Engineer: The target is an antitoxin Xre/MbcA/ParS-like toxin-binding domain-containing protein from Xanthomonadaceae.

Target sequence: MKYGIVRQIANLAFQLDDNPEHVYRWITDEHVPALGDRRPIELIWEDQGELVLSFLSDLIGRNAPSTASSAGCDHSKRVSSPDIPQTQRAPSLA

Starting nanobody: QVQLVESGGGVVQTGDSLMLSCTVSGHISDISNMGWFRQTPRKQREFVAAILELFDGTIYGNSVKGRFTVSRDNAKNMVYLRMNSLKPEDTAVYFCAVSEVLSSAIRNPDIWDYWGQGTQVTVSS

This is the structural model for those sequences.
Amino acid sequence: MKYGIVRQIANLAFQLDDNPEHVYRWITDEHVPALGDRRPIELIWEDQGELVLSFLSDLIGRNAPSTASSAGCDHSKRVSSPDIPQTQRAPSLA
Amino acid sequence: QVQLVESGGGVVQTGDSLMLSCTVSGHISDISNMGWFRQTPRKQREFVAAILELFDGTIYGNSVKGRFTVSRDNAKNMVYLRMNSLKPEDTAVYFCAVSEVLSSAIRNPDIWDYWGQGTQVTVSS
């Protein structure tokens, strides 16, 4: 069981929502479109919890002043980036 | 084999405080959540409180939030429930429980794997 990564994921999620029950439900029940419509707990079970960490790190970065750099890539991306539907609940994961 | 033994129940007056203890013996998984349920005759077990171990967090049933506090002493393998401002409707058998699964249904008694025998709390009006 890879539960050390659950603590890391929860710690990042708490930067967005300080309610433990909200974070717990997000990890165990919320299907996340940017993660292929999977729940974070499913990725953890499949030894892919690092994808959840990356998602949360990116989300935290969007809520802070930062300069995002586009890495040069042979694969051209569509002009529009995948956006997470945003409500005005920046510290909430719901 | 995991065993849970509650203690600290008794008869108290409305407005009193009481602390329940639960001794946890045996080996439990690092992901285990620990919590308290209560039951009155002819009703299903009602969620009272839980410690979300991996999350360093606690959650409470709506009827007890702000009055009850759940805590743990890892050195003594003990789980506590501090109950303040007790009301007659808090009268019940209180059960300590452990769940070894990460499930969104944490408030549902069906996902809890191990249970104590219970301790009676009676609050006189």

Analyst: Every structure and effect on binding here is computed rather than measured.

Engineer: Numbering each chain sequentially, what do the binder mutations L52D, F55L and T58I do?

Analyst: The variant ranks far worse than the start, with no reliable pose. Binder L52 originally rests against target P20 and Y24, and binder F55 against a hydrophobic patch including V6, F14 and V23. Adding charge and trimming that packing may both hurt.

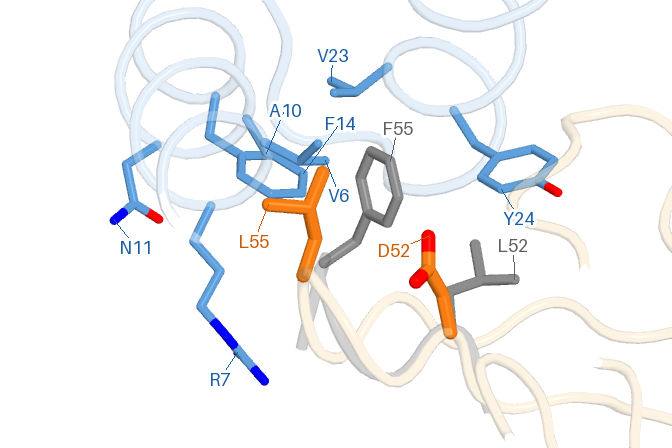
F55L and L52D overlaid on the earlier pose, with old side chains gray, new ones orange, and target residues including F14 and Y24 blue. The close-ups each come from a single predicted structure, whose polar contacts are dashed; a bond that most other predictions lack is treated as absent in the text.

Engineer: What about D30K, L52F and S104T?

Analyst: The predicted effect is strongly negative. The starting binder's L52 meets target P20 and Y24, and its S104 meets target D29, but the variant's placement is too uncertain to show what goes amiss.

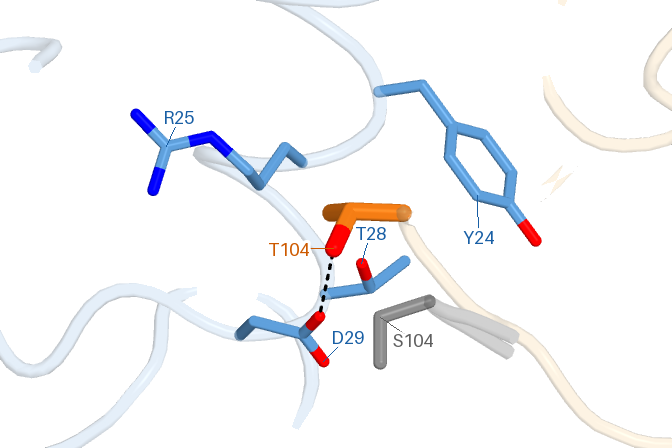
S104T beside target Y24, R25, T28 and D29.

Engineer: And I106D alone?

Analyst: It ranks better and becomes the current lead. Binder residue 106 trades packing against target Y24 for a salt bridge to target R25, a plausible source of the gain. Backbone hydrogen bonds to target Y24 and W45 also appear, although binder R107 loses its salt bridge to target E21.

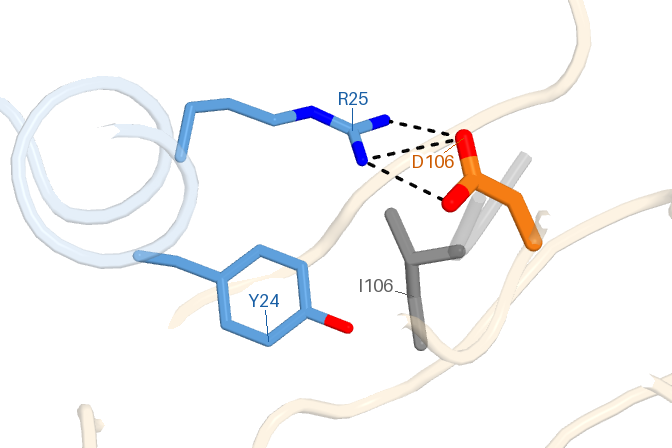
I106D with target Y24 and R25.

Engineer: How do G57F, L102Q and D106R fare?

Analyst: They rank far worse, without a dependable pose. Glutamine puts a polar group where binder L102 touches target M1, V6 and I41, while arginine may repel target R25, the aspartate's partner.

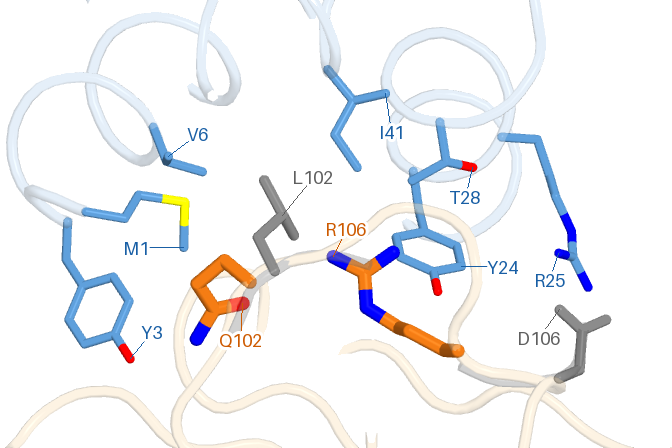
L102Q and D106R on the earlier pose, near target V6, R25 and I41.

Engineer: What does S104G do by itself?

Analyst: It is predicted to be strongly deleterious, leaving the pose uncertain. Binder S104 only grazes target Y24, T28 and D29, so its contacts don't explain this. Glycine may loosen CDR3 in this particular sequence.

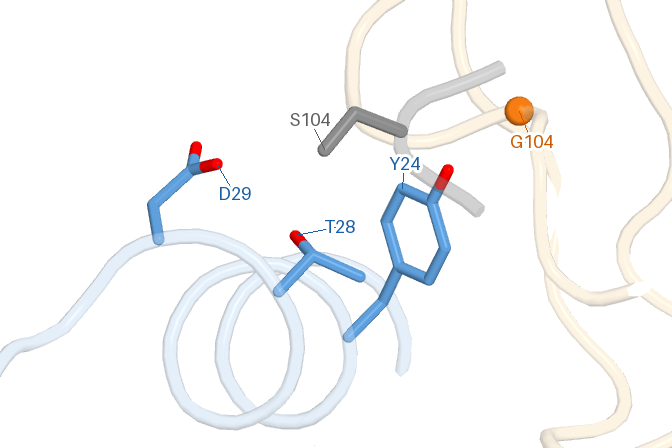
S104G on the earlier pose, beside target Y24, T28 and D29.

Engineer: And E100L, S103V and D106Y?

Analyst: That variant is far inferior by the score and cannot be placed reliably. In the current lead, binder E100 and S103 make backbone hydrogen bonds to target Y3 and Y24 respectively. Those may be disturbed, and tyrosine cannot keep the salt bridge to target R25.

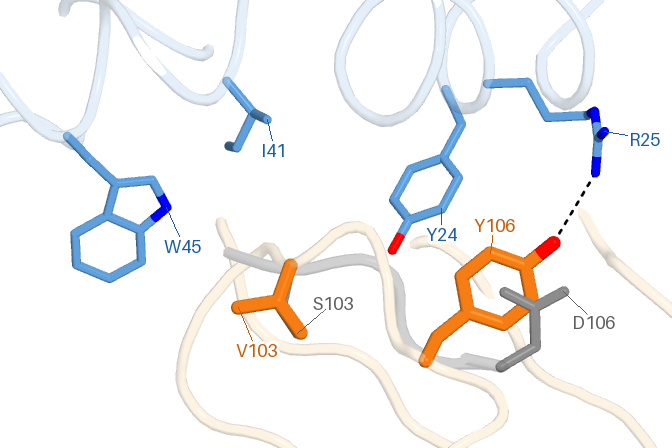
S103V and D106Y with target Y24, R25, I41 and W45.

Engineer: What happens with F55I, L102N and D106V?

Analyst: The predicted effect is positive, making this the current lead. The pose shifts. In CDR2, residue 55 gives up target V6, V23 and I27 for F14 and P20, keeping A10 and Y24. Binder N102 leaves the leucine's nonpolar partners to hydrogen-bond with target Y24, and binder V106 packs against that tyrosine instead of pairing with target R25. Gathering around the tyrosine may outweigh the lost salt bridge, but no single mutation can be credited.

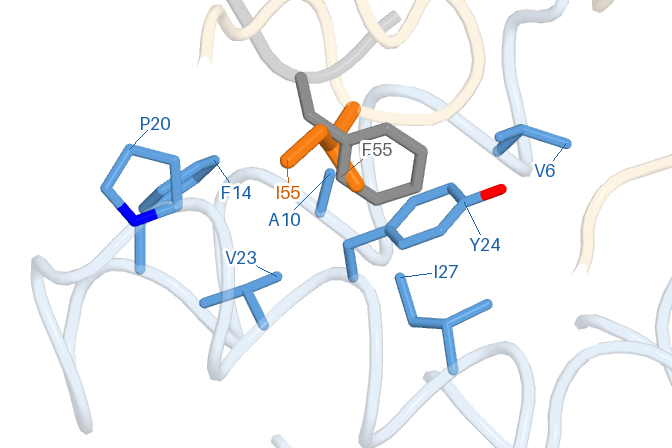
F55I among target A10, F14, P20 and Y24.

Engineer: How about S32A, G57S and S104G?

Analyst: Together they rank better, and all are carried forward. Binder S57 gains contact with target P20, while binder G104 replaces packing against target D29 with backbone hydrogen bonds to T28 and D29. Binder residue 32 makes no lasting contact either way. Since S104G alone ranks far worse in the earlier design, its effect probably depends on the pose or accompanying mutations.

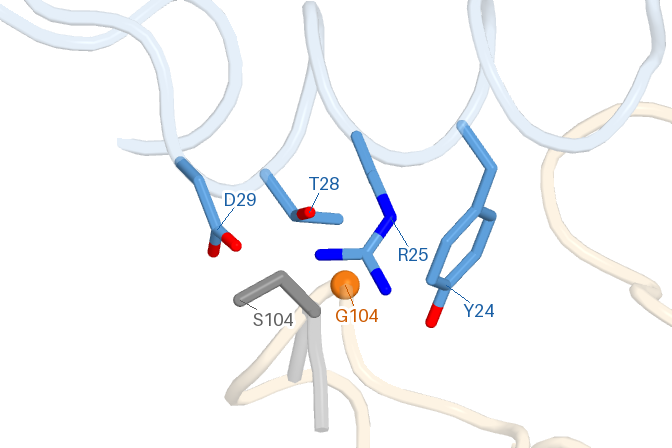
S104G near target Y24, R25, T28 and D29.

Engineer: What do I31F, N33M and I55Y give?

Analyst: A far worse ranking, with no trustworthy pose. Methionine lacks the amide of binder N33, which hydrogen-bonds to target Y24. The aromatic rings may also crowd the isoleucines' partners, target Y3 and the patch around F14.

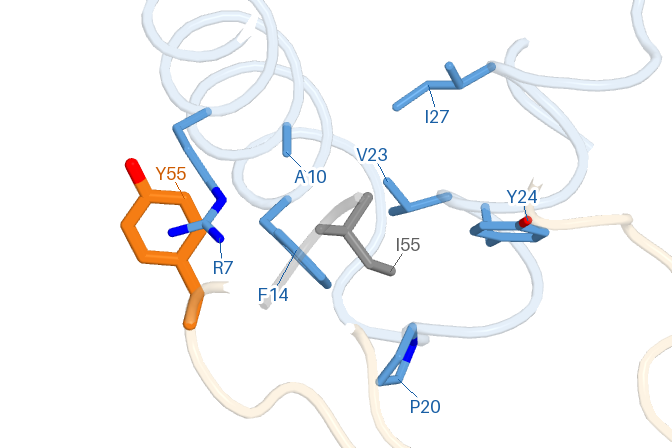
I55Y on the earlier pose, among target A10, F14, V23 and Y24.

Engineer: And G104M alone?

Analyst: It is inferior by the score. Methionine lies against target R25 and D29, but glycine's backbone hydrogen bonds to target T28 and D29 disappear, as does CDR1 packing against target Y3. The added bulk apparently fails to repay those losses.

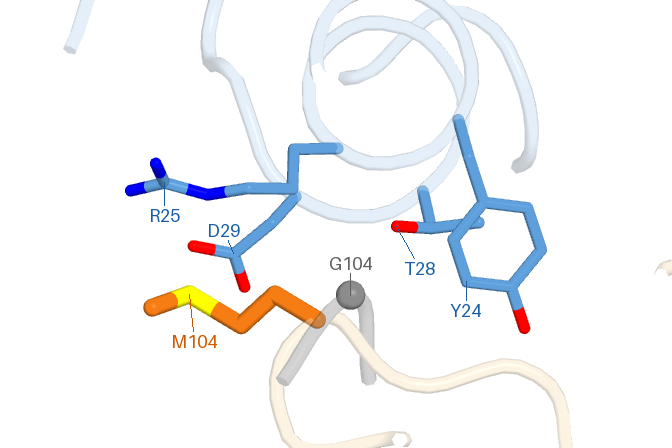
G104M beside target R25, T28 and D29.

Engineer: What about S57G, G104S and A105G?

Analyst: The predicted effect is negative. Binder S104 hydrogen-bonds to target D29 but lacks the bond to T28, binder G57 only brushes target P20, and binder residue 105 loses its faint contacts. Binder R72 also approaches target R7, so repulsion may contribute.

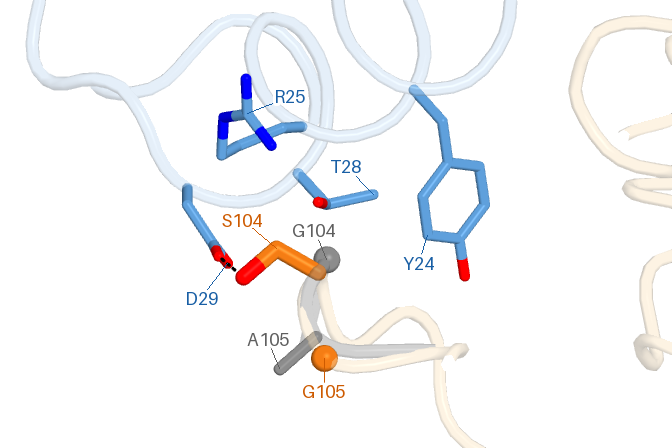
G104S and A105G with target R25, T28 and D29.

Engineer: How do S57F, A105E and R107E compare?

Analyst: They rank far worse, and the pose is unresolved. Binder R107 forms a salt bridge with target E21 in the current lead, so reversing its charge probably brings repulsion. Phenylalanine may also crowd target P20.

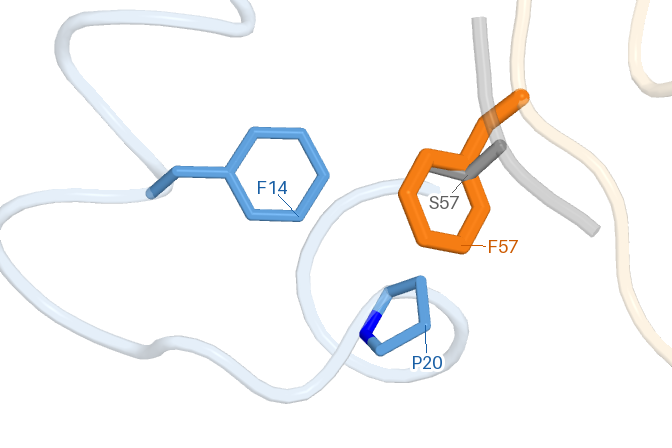
S57F next to target F14 and P20.

Engineer: And V101K, A105P and V106I?

Analyst: They are predicted to be about neutral, so the current lead stays. Binder residue 101 loses target I41, binder P105 remains peripheral, and binder I106 keeps the packing against target Y24. New hydrogen bonds from binder N102 and S103 to that tyrosine may offset the losses, which include CDR1 packing.

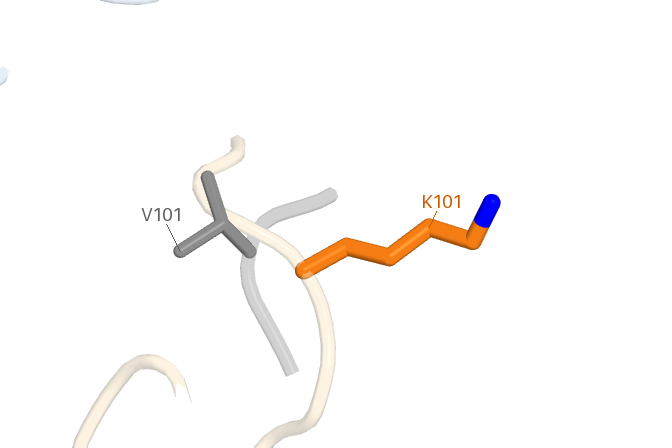
V101K, with the old binder laid onto the new pose.

Engineer: What comes of A32S, L52Y and S57V?

Analyst: The variant ranks far worse. Binder Y52 reaches beyond target Y24 to P20 and E21, binder V57 adds target F14, and binder S32 stays uninvolved. However, contacts with target I27, I41 and T28 are lost elsewhere, suggesting that the larger side chains unsettle the fit.

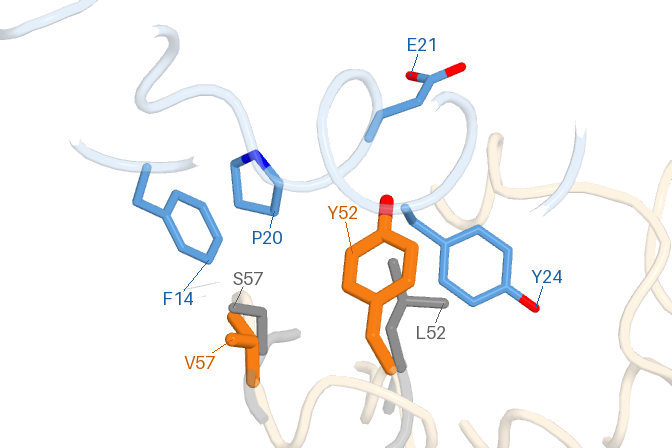
L52Y and S57V with target F14, P20, E21 and Y24.

Engineer: How about L54N, I55M and S57W?

Analyst: They are predicted to be strongly deleterious, with no settled pose. Binder L54 nestles among target V6, Y24, I27 and I41, probably a poor home for polar asparagine. Methionine and tryptophan may also fit badly near target P20.

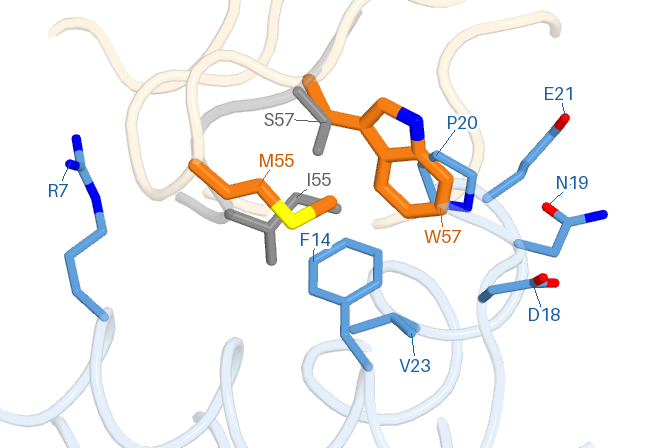
I55M and S57W on the earlier pose, near target F14, P20 and V23.

Engineer: And I55F, V101S and V106I?

Analyst: The predicted effect is strongly negative, and no reliable pose emerges. The neutral variant also carries V106I and loses binder V101's contact with target I41, so suspicion falls on phenylalanine crowding the patch around target F14 in the shifted pose. That mutation is not isolated, though.

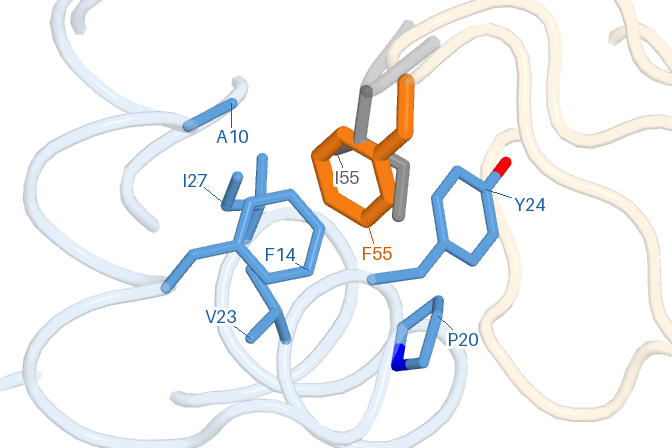
I55F among target A10, F14, P20 and Y24.

Engineer: Which design is best overall?

Analyst: The one carrying S32A, F55I, G57S, L102N, S104G and I106V. It ranks far better than the start, with a confidently predicted interface.

Its sequence: QVQLVESGGGVVQTGDSLMLSCTVSGHISDIANMGWFRQTPRKQREFVAAILELIDSTIYGNSVKGRFTVSRDNAKNMVYLRMNSLKPEDTAVYFCAVSEVNSGAVRNPDIWDYWGQGTQVTVSS

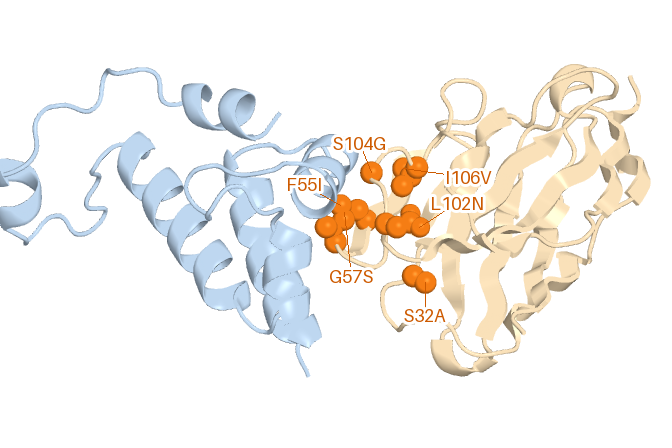
The final complex, with the target pale blue, the binder pale orange and side chains that differ from the start as orange spheres.

Engineer: What does this target want from a binder?

Analyst: The predictions favor aliphatic side chains at binder positions 54 and 55, covering the target's hydrophobic helical face, with binder N33, L52 and V106 surrounding target Y24. Binder D30 and I31 cover target Y3, and binder V101 meets target I41. Complementary charges complete the site: binder E53 and D56 pair with target R7, and binder R107 with target E21.

In this pose they also favor small binder residues: serine at 57 against target P20, and glycine at 104 for backbone hydrogen bonds to target T28 and D29. They disfavor methionine at binder position 104 and, judging only from combined mutations, bulk at 52 or 57, aromatics at 55 after the pose shift, a polar residue at 54 and an acid at 107.